# Side-chain swaps in an antibody Fv designed against MauD

The target is the thioredoxin domain of methylamine utilization protein MauD from Methylorubrum extorquens.

Target sequence: PDVGDAAPTFDLPDHSGAMVRIGGPSALKRPTLLMFTAPTCPVCDKLFPLIKSIARAEKFSVVMISDGQPDEHQRFLAKHELGDIRYVVSAEVGMAFQVGKIPYGVLLDPEGVIRAKGLTNTREHLESLLEADKS

Starting Fv, with heavy chain (HC) and light chain (LC) each numbered sequentially: VH: QVQLVQSGAEVKKPGASVKVSCKASGYTSNDFVIHWVRQAPGQGLEWMGRINTKLNLTKYAPRLQDRVTMTRDTSTSTVYMELSSLRSEDTAVYYCARYEPKGLDYWGQGTTVTVSS VL: DVVMTQSPLSLPVTLGQPASISCKSSQSLLNDDGNYLLNWFQQRPGQSPRRLIYWASKQDSGVPDRFSGSGSGTDFTLKISRVEAEDVGVYYCMQNFASTPTFGQGTRLEIK

The predicted pose of the binder on its target:
Amino acid sequence: PDVGDAAPTFDLPDHSGAMVRIGGPSALKRPTLLMFTAPTCPVCDKLFPLIKSIARAEKFSVVMISDGQPDEHQRFLAKHELGDIRYVVSAEVGMAFQVGKIPYGVLLDPEGVIRAKGLTNTREHLESLLEADKS
Amino acid sequence: QVQLVQSGAEVKKPGASVKVSCKASGYTSNDFVIHWVRQAPGQGLEWMGRINTKLNLTKYAPRLQDRVTMTRDTSTSTVYMELSSLRSEDTAVYYCARYEPKGLDYWGQGTTVTVSS
Amino acid sequence: DVVMTQSPLSLPVTLGQPASISCKSSQSLLNDDGNYLLNWFQQRPGQSPRRLIYWASKQDSGVPDRFSGSGSGTDFTLKISRVEAEDVGVYYCMQNFASTPTFGQGTRLEIK
Repeated sequence: PDVGDAAPTFDLPDHSGAMVRIGGPSALKRPTLLMFTAPTCPVCDKLFPLIKSIARAEKFSVVMISDGQPDEHQRFLAKHELGDIRYVVSAEVGMAFQVGKIPYGVLLDPEGVIRAKGLTNTREHLESLLEADKS
Repeated sequence: QVQLVQSGAEVKKPGASVKVSCKASGYTSNDFVIHWVRQAPGQGLEWMGRINTKLNLTKYAPRLQDRVTMTRDTSTSTVYMELSSLRSEDTAVYYCARYEPKGLDYWGQGTTVTVSS
Repeated sequence: DVVMTQSPLSLPVTLGQPASISCKSSQSLLNDDGNYLLNWFQQRPGQSPRRLIYWASKQDSGVPDRFSGSGSGTDFTLKISRVEAEDVGVYYCMQNFASTPTFGQGTRLEIK
């Protein structure tokens, strides 16, 4: 799917077993950042505190969509407090969004329409992606 | 149809460890998170931690995290909770449970662990 | 940790009369999907706990209709429309919003 398209929808358990809805209208009527990552990705590791801080300050939801080995996820989750951020382990979601390389961000508006997407290899890439919400 | 069957009662001395098993039967779902909750005599319920058996991911209550380990054996559909460095205040009934939202609620029968000198 | 405060802690009730149990959390339990992550459990004497209500107001399968949950934000209520003898036990609220779930202290329901 491209910018301007409705995102694919999923109902999946997060890492704790709690159900998460990806796509569709936001129940809290706010934007959602989907971050496609891996637990061993150094860029993801460095960007996570920034994502958490900005999401809190600007009131958008974050869903991390990760793939990797159990011990890798365990180490990532031991290092980072998720707070309100949801952590989903799924290759299927990445395939539906046609994500080929990570880290990759998809910003959804409150109706679940893709507002921006792209690689977030740097802090500047991430910040540029998030600026699309402010237009 | 789902049952959670726990291992039998244990009597332990202070400083020892206990390992309680919880075997699931009748499962048809592949998304299994097992919680462990304990209850000291005459007291309320205390969450100890959980294990996501599909992803092999654990989360422990902060006050217990140095002493508790949860593991799984997928071939037998069994999870284990091990509590080390036992103290008399660890005397309790230990429950395993699955209580996912929108799902069915299942609790094991409980395992009494008594810690006495 | 999110503190869950129940009241009353002891609730004597006449058979056939309604009962109401309050649970207050130290923070909002509303998740991004619009659900309040508040559960109610019943523990009959000598038995394992059993969930009655999830998402503050959704009744679990097989739970009698006389049990209902309500509330929002930080204030939640479990109601029993007509108490029966089998309802004797301890009732716990539990939040599953934070990474560490926590229980209320329990409310002991007894028949007068």

All structures and effects on binding are computed predictions, and none has been tested experimentally.

## HC Leu55Glu

Here HC Leu55Glu sharply lowers predicted binding. In the starting design, this CDR-H2 leucine rests against Val89 on a target strand. With glutamate, the antibody has no reliable placement on MauD. A likely reason is that a carboxylate gives up favorable contact with water and gets little back from a nonpolar valine. The parent sequence keeps leucine.

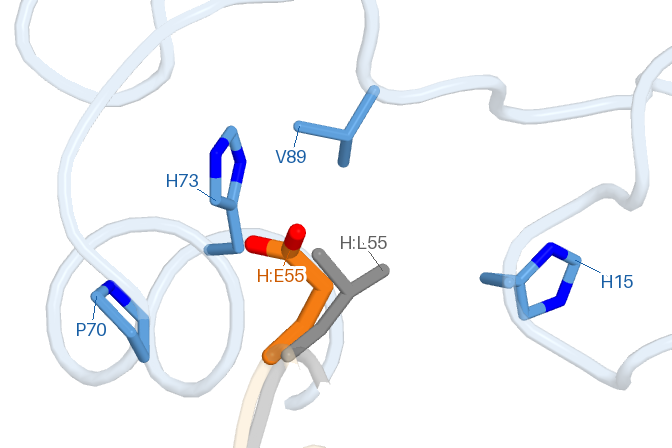
HC Leu55Glu is shown with the old side chain in gray, the new one in orange, and target His15, Pro70, His73 and Val89 in blue. Dashes in these pictures mark polar contacts in a single prediction; a bond that most other predictions lack is treated as absent in the text.

## HC Asn52His

Once HC Asn52His is in the sequence, affinity is expected to be much lower. The CDR-H2 asparagine hydrogen bonds to the backbone of His15 in a target loop, whereas the mutant yields no trustworthy complex. Histidine can also form hydrogen bonds, but its larger ring probably cannot put a polar atom where this backbone needs it. Asparagine stays.

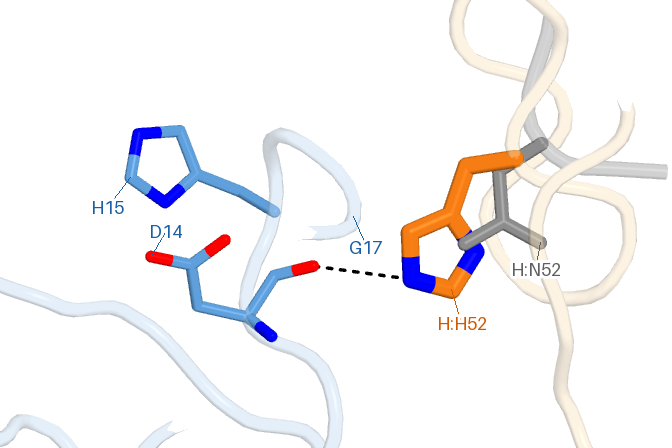
HC Asn52His is shown with target Asp14, His15 and Gly17.

## LC Tyr36Asn

Modeling suggests that, upon LC Tyr36Asn, the binder loses affinity for the target. Neither residue makes a lasting contact with MauD from this CDR-L1 position, but in the mutant HC Leu57 loses its packing against target His15. The tyrosine may help support the binding loops, although the contacts do not explain how the effect reaches the other chain. The swap is dropped.

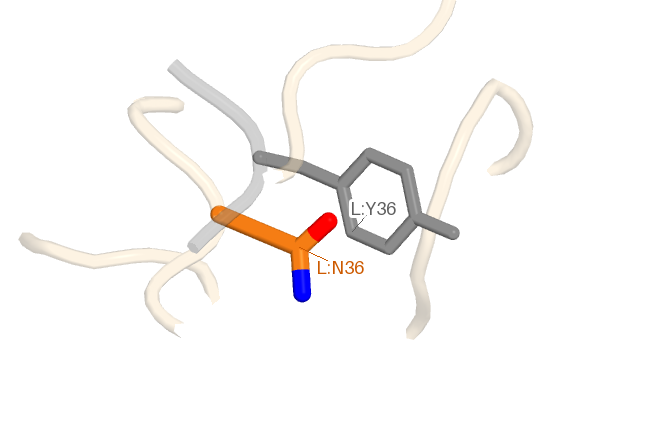
LC Tyr36Asn is shown with no target residue near enough to draw.

## HC Leu55Ile

For HC Leu55Ile, the computed verdict is a large loss. Leucine's contact with target Val89 gives way to a complex too uncertain to interpret. Isoleucine matches leucine in size and nonpolar character but branches closer to the backbone. Taken with the glutamate result, this suggests that the site depends on shape as well as hydrophobicity. Leucine remains.

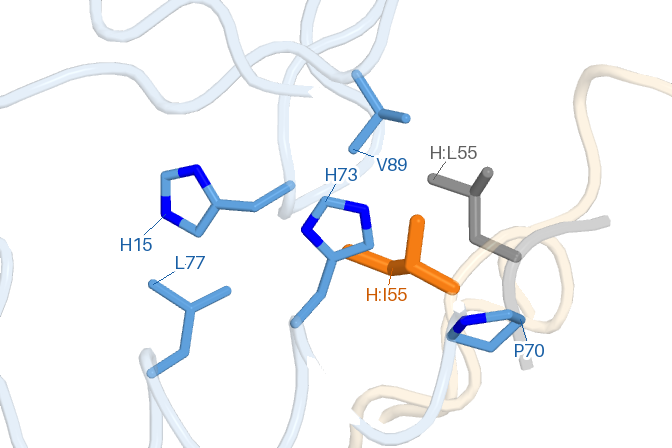
HC Leu55Ile appears among target His15, Pro70, His73, Leu77 and Val89.

## HC Arg50Lys

Here is the call for HC Arg50Lys: predicted binding is down steeply. The CDR-H2 arginine lies against target Ser16, and the lysine mutant finds no dependable binding position. Both residues are positive, so charge alone seems insufficient. Arginine's broad, flat guanidinium group may offer a packing surface that lysine lacks. The parent sequence is unchanged.

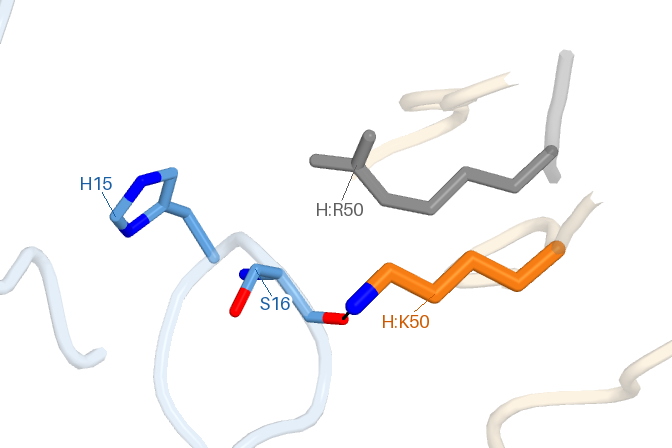
HC Arg50Lys is shown beside target His15 and Ser16.

## HC Leu57Val

Here HC Leu57Val raises predicted binding. The CDR-H2 leucine touches target His15, along with His73 and Gln74 on a target helix. Valine keeps Gln74, lets go of the others and picks up Leu77 on the same helix. Meanwhile, HC Leu55 gains a contact with target His15.

The shorter side chain may let the loop settle more snugly, finding a nonpolar partner while leaving room for its neighbor. The swap is carried forward, and this mutant becomes the parent sequence.

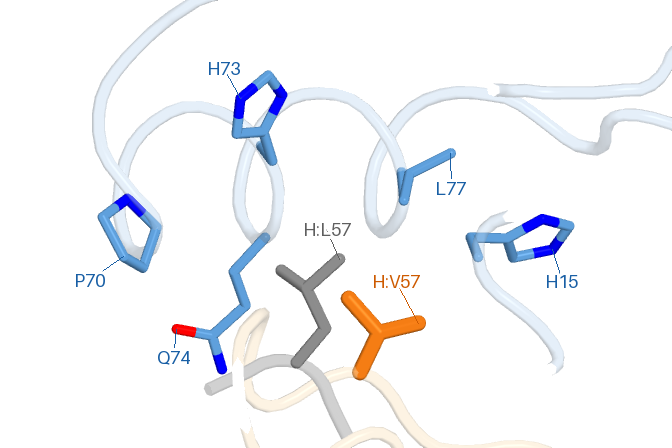
HC Leu57Val is shown with target His15, Pro70, His73, Gln74 and Leu77.

## LC Asp32Leu

Once LC Asp32Leu is in the sequence, modeled affinity is far lower. In the current parent sequence, this CDR-L1 aspartate hydrogen bonds to target Ser26 and the backbone of Leu28, and packs against both residues. Its own backbone also bonds to that of target Ala27.

Leucine instead lies against target Ser61 and Arg86, and HC Val57 gains contact with target His73. The new packing apparently cannot replace the polar network, since a leucine side chain forms no hydrogen bonds. Aspartate is retained.

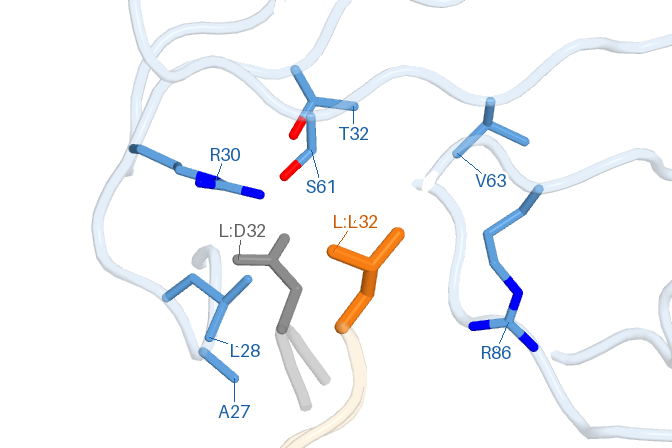
LC Asp32Leu appears with target Ala27, Leu28, Arg30, Thr32, Ser61, Val63 and Arg86.

## HC Asn52Gln

Modeling suggests that, upon HC Asn52Gln, the binder loses much of its affinity. The parent sequence still has the hydrogen bond to the target His15 backbone, while the mutant cannot be placed with any certainty. Glutamine preserves the amide and adds only a methylene group. As with histidine, the likely problem is the position of the polar group. Asparagine is kept.

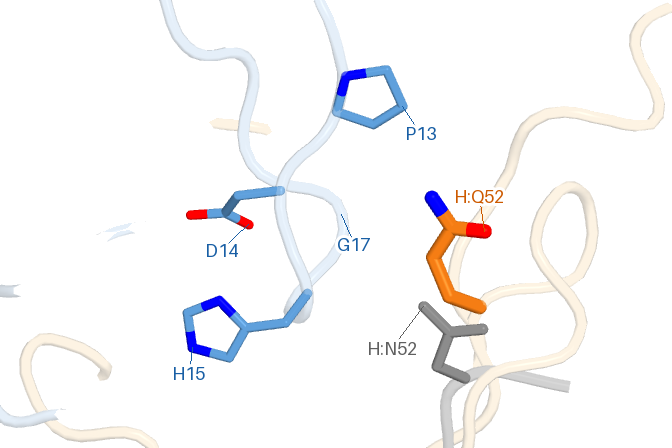
HC Asn52Gln is shown near target Pro13, Asp14, His15 and Gly17.

## HC Leu55Lys

The predicted verdict on HC Leu55Lys is a heavy loss. Leucine now contacts both His15 and Val89 of the target, and replacing it with lysine leaves no credible bound arrangement. With both charges and the isomer isoleucine disfavored, the simplest reading is a close nonpolar fit that suits leucine's shape. The swap is not adopted.

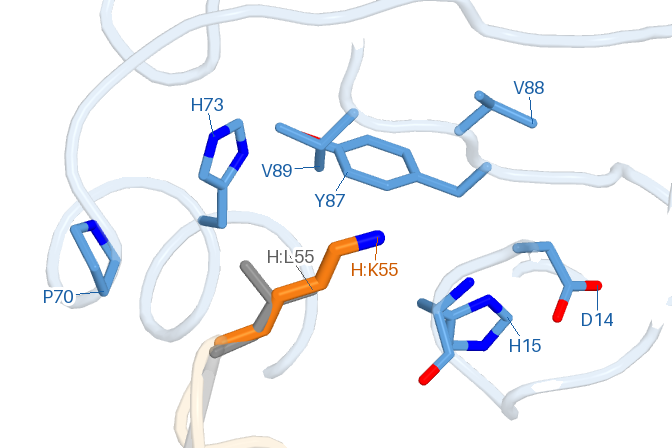
HC Leu55Lys is laid onto the pose of the parent sequence, with target Asp14, His15, Pro70, His73, Tyr87, Val88 and Val89.

## LC Asn31Met

Here is the call for LC Asn31Met: computed binding is down by a wide margin. This CDR-L1 asparagine only grazes target Ala27 and Leu28. Methionine brushes target Ala27 and Arg86, and the antibody shifts on MauD. Such faint contacts do not explain the size of the loss, though the small polar residue may help shape the loop that carries LC Asp32. The parent sequence stands.

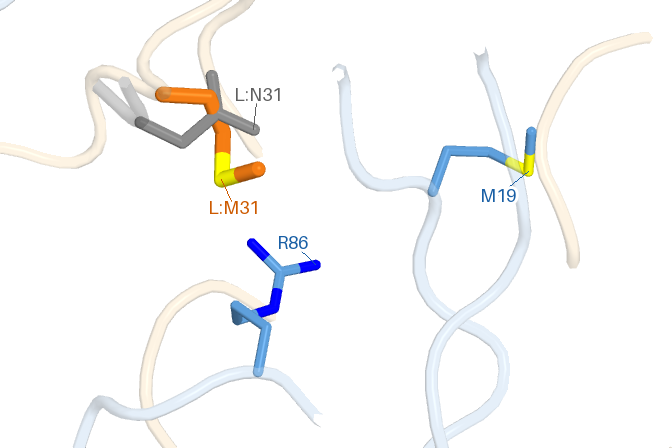
LC Asn31Met is shown with target Met19 and Arg86.

## HC Asn56Val

Here HC Asn56Val greatly lowers expected binding. In the parent sequence, the backbone of this CDR-H2 residue hydrogen bonds to target Gln74; the mutant has no well-defined position on the target. Valine has the same backbone atoms, so the effect is probably conformational. Asparagine readily adopts turn geometries that are costly for a beta-branched residue. The swap is set aside.

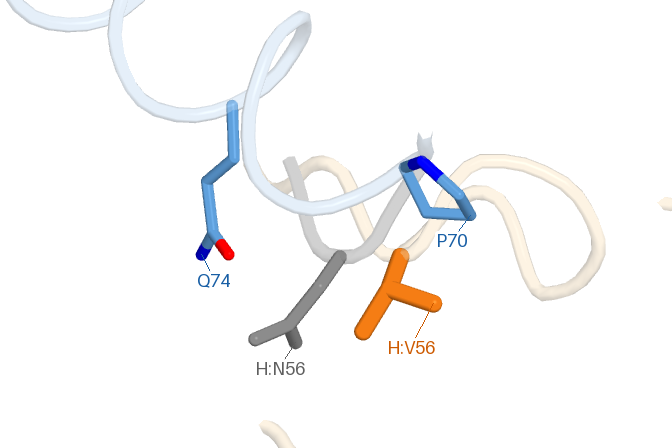
HC Asn56Val appears beside target Pro70 and Gln74.

## HC Lys54Tyr

Once HC Lys54Tyr is in the sequence, affinity is predicted to be much lower. The CDR-H2 lysine makes only glancing contact with target Pro70, yet tyrosine leaves the binding mode unresolved. The contacts offer no clear cause. A bulky ring might crowd the loop, or the lost charge might matter. Lysine stays.

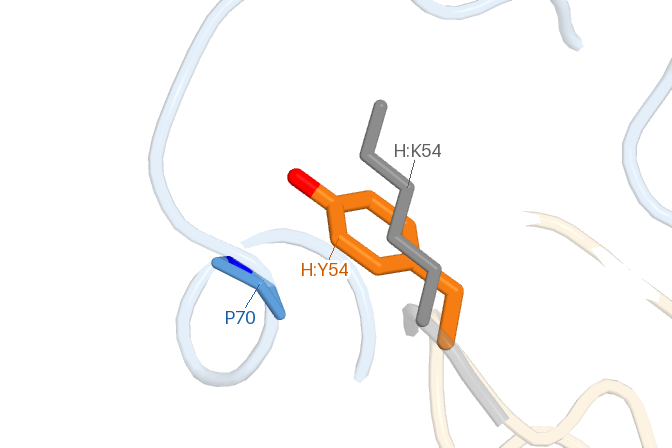
HC Lys54Tyr is shown next to target Pro70.

## HC Asn52Trp

Modeling suggests that, upon HC Asn52Trp, the binder suffers a large drop in affinity. Asparagine bonds to the target His15 backbone, whereas tryptophan gives no convincing complex. Histidine, glutamine and tryptophan differ in chemistry but are all larger than asparagine, which points to a tight space suited to a short hydrogen-bonding group. The parent sequence keeps asparagine.

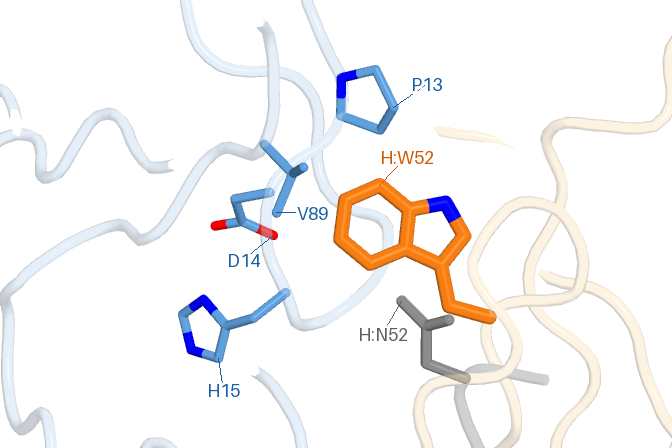
HC Asn52Trp is shown with target Pro13, Asp14, His15 and Val89.

## LC Phe97Arg

For LC Phe97Arg, the computed verdict is a large gain. The CDR-L3 phenylalanine has no persistent contact with MauD, while arginine forms a salt bridge with Asp84 in a target loop. Elsewhere, HC Val57 gains packing against target His73, and LC Asp32 against target Ser61.

The long, positive side chain reaches an acidic partner that phenylalanine leaves unused, and this anchor may steady both chains on the target. The swap is carried forward.

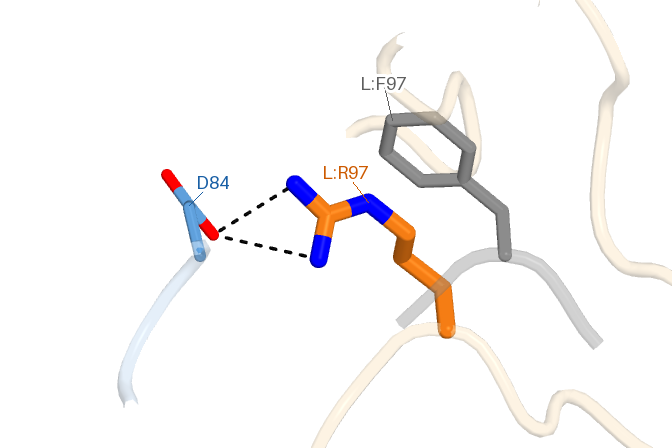
LC Phe97Arg is shown with target Asp84.

## HC Leu57Val with LC Phe97Arg

The best design overall combines these two swaps. It is predicted to bind far better than the starting Fv, and its interface is modeled with confidence.

Final sequence: VH: QVQLVQSGAEVKKPGASVKVSCKASGYTSNDFVIHWVRQAPGQGLEWMGRINTKLNVTKYAPRLQDRVTMTRDTSTSTVYMELSSLRSEDTAVYYCARYEPKGLDYWGQGTTVTVSS VL: DVVMTQSPLSLPVTLGQPASISCKSSQSLLNDDGNYLLNWFQQRPGQSPRRLIYWASKQDSGVPDRFSGSGSGTDFTLKISRVEAEDVGVYYCMQNRASTPTFGQGTRLEIK

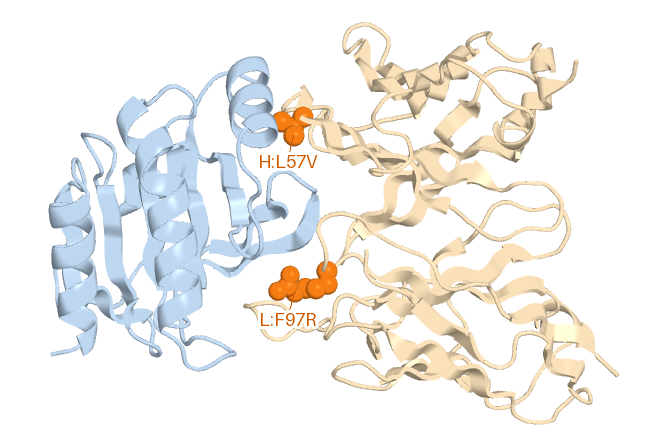
The whole final complex is shown with MauD in pale blue, the Fv in pale orange, and the changed side chains, HC Val57 and LC Arg97, as orange spheres.

## What MauD wants from a binder

The predictions favor a closely fitted CDR-H2. Around the target's His15 and Ser16 loop, that means arginine at HC 50 against Ser16, a short amide at HC 52 bonding to the His15 backbone, and leucine at HC 55 against His15 and Val89. On the target helix, they favor a compact nonpolar valine at HC 57 against His73 and Leu77, with HC Thr58 hydrogen bonding to Gln74. HC Val33 and HC Pro101 add packing against target Ser16 and Met19, respectively.

On the light chain, the predictions favor complementary charges. In the final model, LC Arg97 pairs with target Asp84, LC Asp33 with target Arg86, and LC Asp32 with target Arg30. LC Asp32 also hydrogen bonds to target Ser61, though its partners vary between models. LC Asp33 bonds to the backbone of target Arg21, and LC Leu30 meets target Leu28. The roles of HC Val33, Thr58 and Pro101 and of LC Leu30 and Asp33 rest on modeled contacts alone, since no mutant tests them.

The predictions disfavor larger residues at HC 52, charge or beta-branching at HC 55, lysine at HC 50, and nonpolar replacements at LC 31, LC 32 and HC 56. They also favor keeping HC Lys54 and LC Tyr36, despite how little these touch MauD. Neither chemical similarity nor a lack of contacts makes a swap safe here. The predicted gains come from a small trim beside the target helix and from giving an unengaged position a charge that matches a nearby target residue.